Edits to an antibody Fv directed at a DUF86 protein

The target is a DUF86-containing protein from Desulfofervidus auxilii, possibly a single domain of it. Its site is mostly helical, with adjoining loops, and combines hydrophobic and charged side chains. All structures and binding effects described here come from computation, not experiment.

Target sequence: MILKERIIKERVKELKEVIENLKEISQLSQDEFVSSYKHYWLAERGLQLAAEILFDIGNHILAGYYKISAKDYEDILDKLKEMKVISPNLRNRLLGLGGFRNILVHEYLIIDRNKIYDELKTGLIDFEDFIKETISWLKKVK

Starting Fv: VH: EVQLQESGTELVKPGASVKISCKASGYLSYSKSVHWVKQRPEQGLEWIGYIASDNGFTKYNEKFKVKATLTADQSSSTAYMQLNSLTSEDSAVYFCKREFSWFYWIDYWGQGTTLTVSS VL: DIELTQSPSSLSASLGGKVTITCKASQDIYGNVGWYQHKPGKGPRLLIHYASSLHPGIPSRFRGSGSGRDYSFSISNLEGGDIATYYCLQDFSQETFGGGTKLEIK

HC and LC mark heavy- and light-chain residues, numbered sequentially along each chain; residues without a prefix belong to the target. Initially, HC W102 and HC F103 of CDR-H3 lie against a hydrophobic patch around F100, while CDR-H1 and CDR-H2 meet the helix bearing D118, E119 and T122. Each variant is built on and compared with the baseline, the best design so far.

1. With HC K32R/Y104D and LC F92Y, the modelled interface improves. In CDR-H1, arginine keeps the lysine's salt bridge to E119, adds another to D126 and hydrogen-bonds to T122, as its broad guanidinium group permits. HC D104 in CDR-H3 exchanges contact with G96 for a salt bridge to K115, and LC Y92 in CDR-L3 rests against D112, which phenylalanine only grazed. The edits share the credit, and all enter the baseline.

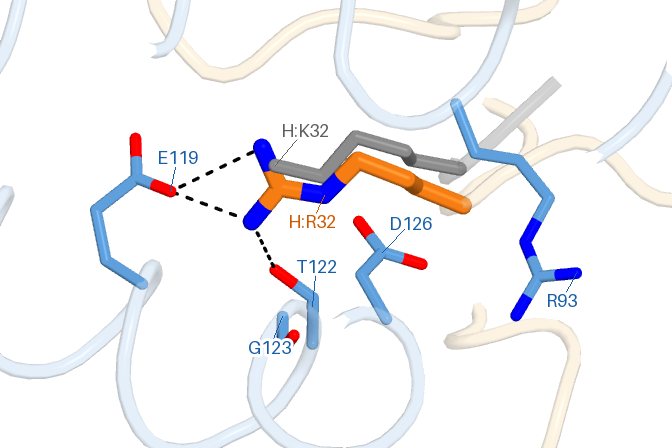
HC K32R with R93, E119, T122 and D126, showing the old side chain in gray, the new in orange and target residues in blue. The close-ups each come from a single predicted structure, whose polar contacts are dashed; some don't hold up in repeat predictions, and the text doesn't count them.

2. HC S33Y/D104N is computed to be favorable. Serine at this CDR-H1 position had no stable partner, whereas tyrosine lies against D118 and T122 and hydrogen-bonds to E119 and T122. HC N104 gives up the K115 salt bridge for a hydrogen bond to the L95 backbone. Nearby, HC A52 gains contact with T122, while HC R32 loses its E119 bridge and approaches the like-charged R93. The added ring plausibly outweighs these costs, although its effect is not isolated. Both edits are carried forward.

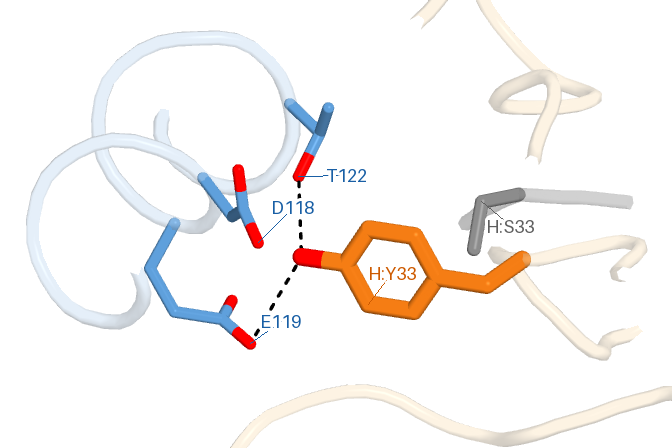
HC S33Y with D118, E119 and T122.

3. Under HC Y30L/Y33G, the modelled interface deteriorates sharply. Leucine does not maintain the contacts HC Y30 made with N89 and N92, and glycine forfeits all those of HC Y33. HC Y50 also loses hold of D118. The restored salt bridge between HC R32 and E119 apparently cannot compensate for so much lost polar contact, and the baseline stands.

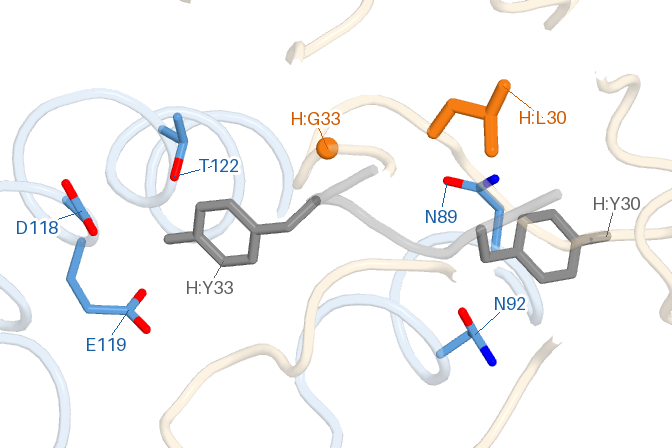
HC Y30L/Y33G with N89, N92, D118, E119 and T122.

4. HC Y30T alone improves the modelled interface. Threonine touches N89 and N92 just as tyrosine did, so the contacts do not explain the gain. A compact polar side chain may simply sit more easily beside these asparagines. This variant becomes the baseline.

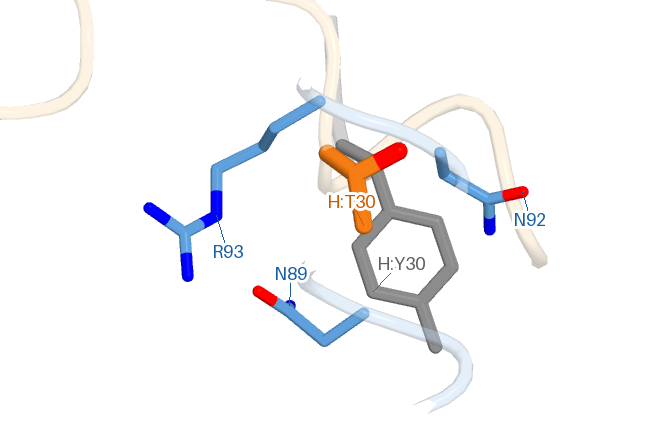
HC Y30T with N89, N92 and R93.

5. The combination of HC R32G/Y50V and LC Y50T is computed to be strongly unfavorable, and no reliable binding mode emerges. Glycine cannot reproduce the arginine's bonds to D126 and the T122 backbone, nor can valine supply the hydrogen bond from HC Y50 in CDR-H2 to D118. LC Y50 in CDR-L2 only skimmed I110, making the HC edits the likelier causes. None is retained.

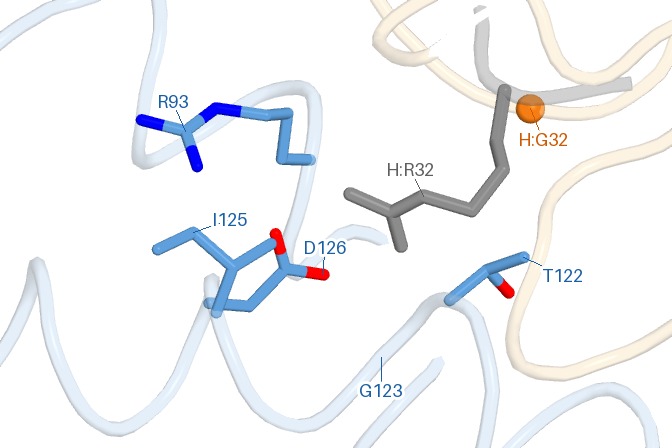
HC R32G with R93, T122 and D126.

6. HC Y50N/N104M with LC Y30F causes a large deterioration of the modelled interface. The shorter HC N50 no longer engages D118. HC M104 finds no lasting partner, though the asparagine was by now only marginally in touch with L95 and G96, and LC F30 preserves the CDR-L1 contact with I110. Losing the D118 interaction is a plausible cause, despite a new salt bridge from HC E99 to K115. The baseline is kept.

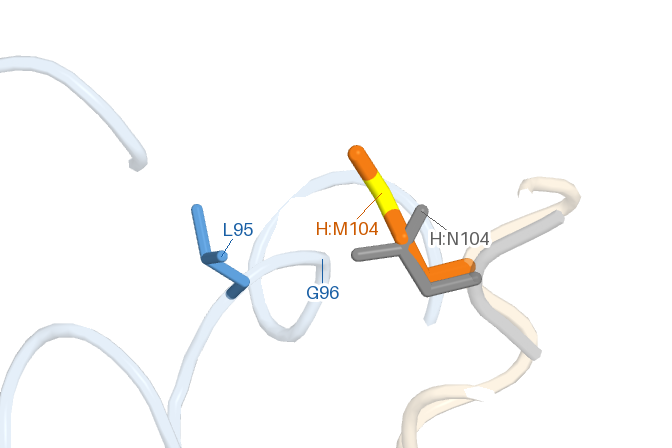
HC N104M with L95 and G96.

7. The single edit HC A52S is computed to be highly unfavorable. Serine still touches T122 from CDR-H2, but HC R32 loses its packing against that residue, and HC Y33 loses its D118 contact and E119 hydrogen bond. The added hydroxyl seems to unsettle a closely fitted junction better served by a methyl group. Alanine stays.

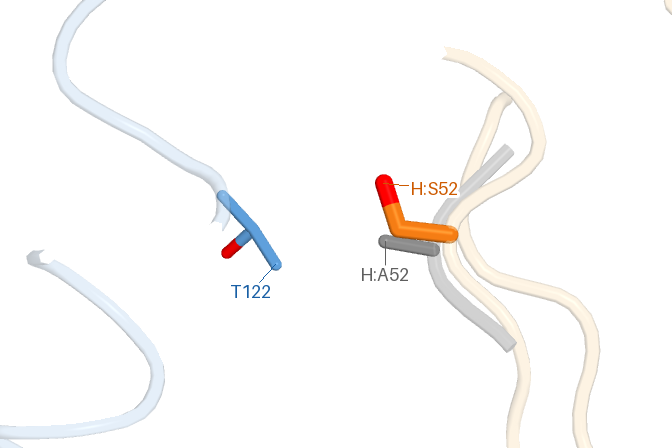
HC A52S with T122.

8. For HC A52G/F103H with LC Y30F, the modelled interface deteriorates severely, leaving the Fv without a dependable placement. Glycine removes the methyl group facing T122. Histidine puts a smaller, polar ring where phenylalanine met F100, I103, K115, I116 and E119, probably a poor match for this largely hydrophobic surface. LC F30 retains the ring that faced I110. The effects cannot be separated, and the variant is dropped.

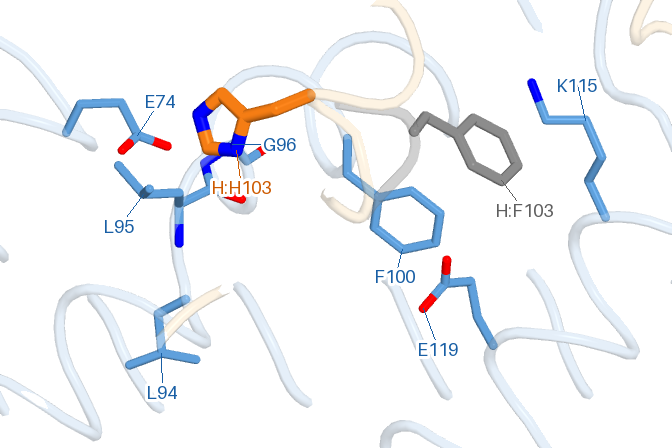
HC F103H, with the variant overlaid on the earlier pose, beside L95, F100, K115 and E119.

9. HC R32Q/N104Y proves strongly unfavorable in the computation, with no trustworthy complex. Glutamine can hydrogen-bond but lacks the charge for the D126 salt bridge. Tyrosine restores the starting bulk at HC position 104, where asparagine merely brushed L95 and G96. Loss of arginine may matter more, but neither edit is isolated or adopted.

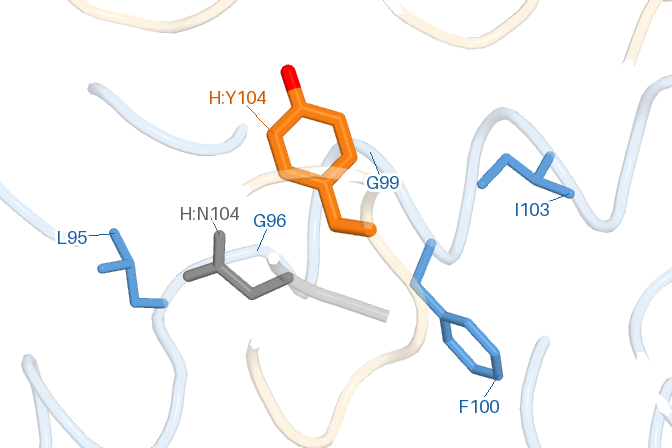
HC N104Y with L95, G96, F100 and I103.

10. The modelled interface deteriorates greatly with HC D54E/K59H/N104Q, and the binding mode becomes uncertain. In CDR-H2, a mostly neutral histidine replaces the lysine paired with D118, while glutamate lengthens an acidic side chain already near D126. Both changes could worsen the electrostatics. Glutamine extends a residue that had little contact with the target. The baseline remains.

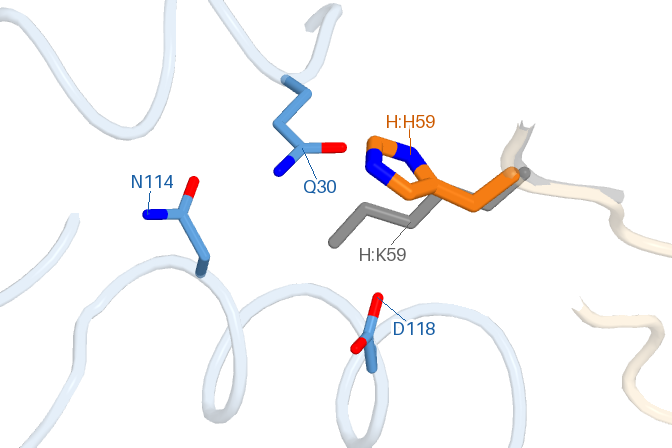
HC K59H, with the variant overlaid on the earlier pose, beside Q30, N114 and D118.

11. HC Y27F/K59R with LC Y50H leaves the modelled interface essentially unchanged in quality. HC R59 preserves the D118 salt bridge and adds a hydrogen bond to Q30. HC F27 in CDR-H1 remains peripheral, near N92 and L95, and LC H50 meets L109 instead of skimming I110. HC Y33 loses some contact with D118 and E119, so gains and losses may cancel. The edits are not carried forward.

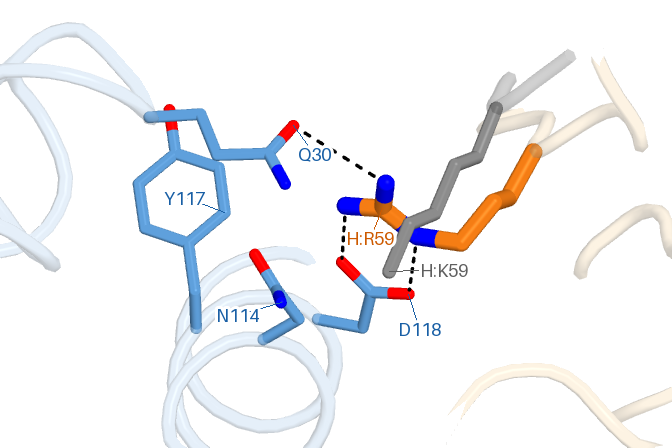
HC K59R with Q30, N114, Y117 and D118.

12. On its own, HC Y33Q is computed to be very unfavorable. Glutamine makes only glancing contact with T122, whereas tyrosine spanned D118, E119 and T122 and hydrogen-bonded to the latter two. HC R32 and HC F57 also lose packing against T122. Polarity alone appears insufficient: the rigid ring probably both covers the helix and positions the hydroxyl. Tyrosine is kept.

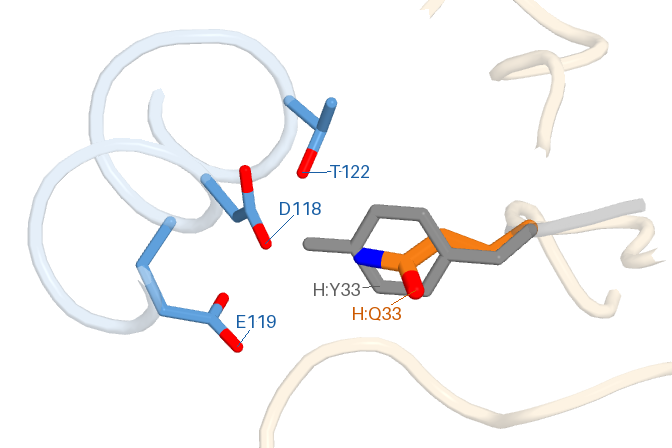
HC Y33Q with D118, E119 and T122.

13. HC A52L/K59R together with LC Y30R makes the modelled interface deteriorate substantially. Leucine reaches D118 as well as T122, but HC Y33 loses its D118 contact and T122 hydrogen bond. HC R59 keeps the D118 bridge and bonds to Q30 and the N114 backbone, while LC R30 still touches I110. Since HC K59R was tolerated in variant 11, crowding by leucine is a reasonable suspect, though LC Y30R may contribute. The baseline holds.

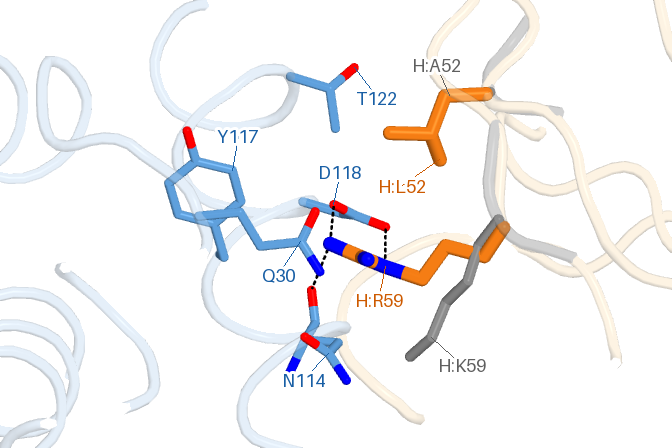
HC A52L/K59R, with the old binder overlaid on the new pose, beside Q30, N114, D118 and T122.

14. Pairing HC S101Y with LC S93Y is computed to be deeply unfavorable, and no credible docking arrangement results. HC S101 lay at the fringe of R93, L95 and E119, next to HC W102, while LC S93 hydrogen-bonded through its backbone to D112. Large rings may crowd the interface or distort these CDR3 loops. Both serines remain.

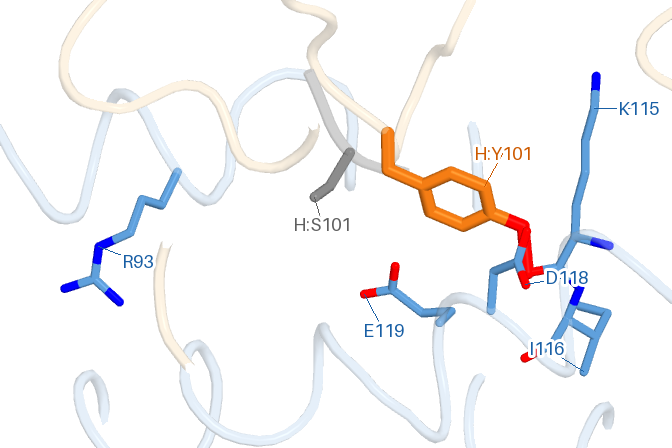
HC S101Y with R93, K115, D118 and E119.

15. With HC T30Y/R32K, the modelled interface deteriorates drastically and the complex is no longer well defined. Both edits restore starting residues. Tyrosine reverses the gain beside N89 and N92, and lysine, though still positive, may be unable to bridge D126 and the T122 backbone as arginine did. Charge alone may therefore not suffice at HC position 32, but the paired edit leaves this unproven. The variant is set aside.

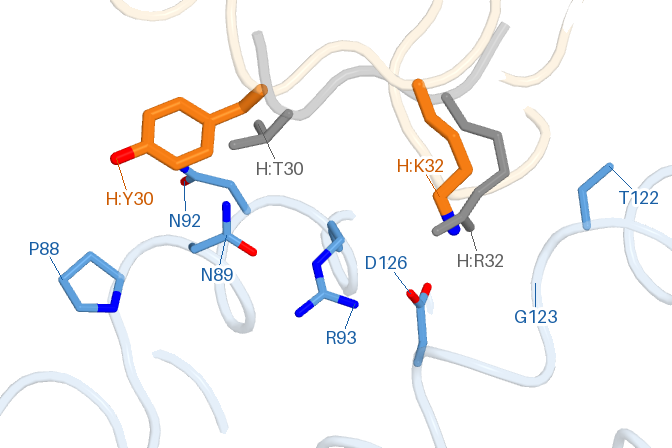
HC T30Y/R32K, with the variant overlaid on the earlier pose, beside N89, N92, R93, T122 and D126.

The best design overall is variant 4, which carries HC Y30T/K32R/S33Y/Y104N and LC F92Y. Its interface is confidently modelled and is computed to be far more favorable than the starting one.

Final Fv: VH: EVQLQESGTELVKPGASVKISCKASGYLSTSRYVHWVKQRPEQGLEWIGYIASDNGFTKYNEKFKVKATLTADQSSSTAYMQLNSLTSEDSAVYFCKREFSWFNWIDYWGQGTTLTVSS VL: DIELTQSPSSLSASLGGKVTITCKASQDIYGNVGWYQHKPGKGPRLLIHYASSLHPGIPSRFRGSGSGRDYSFSISNLEGGDIATYYCLQDYSQETFGGGTKLEIK

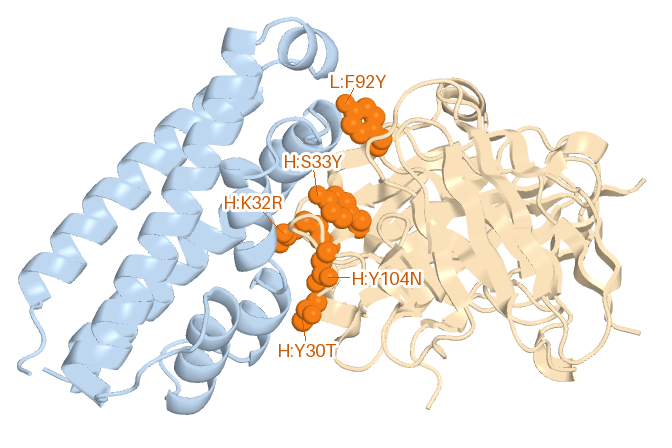
The final complex, with the target in pale blue, the binder in pale orange and side chains that differ from the start as orange spheres.

For this target, the predictions favor aromatic residues on the hydrophobic patch and well-placed polar groups along the D118–D126 helix. HC W102, never edited, contacts L47, L94, L97, F100 and F127 and hydrogen-bonds to D126, while HC F103 covers F100, I103 and I116. Along the helix, the preferred arrangement is HC R32 toward D126, HC Y33 across D118, E119 and T122, the small nonpolar HC A52 against T122, and HC Y50 with lysine or arginine at HC position 59 toward D118. The clearest single-edit evidence supports HC Y33, HC A52 and the compact HC T30 beside N89 and N92. The light chain adds LC Y30 at I110, LC D91 at K115, and LC Y92 and LC S93 at D112. The predictions argue against removing the ring at HC position 33 or adding a hydroxyl at HC position 52. With less certainty, because these edits came in combination, they also disfavor resizing HC A52, replacing HC R32, HC Y50 or HC F103, neutralizing HC K59, and adding bulk at HC S101, HC N104 or LC S93.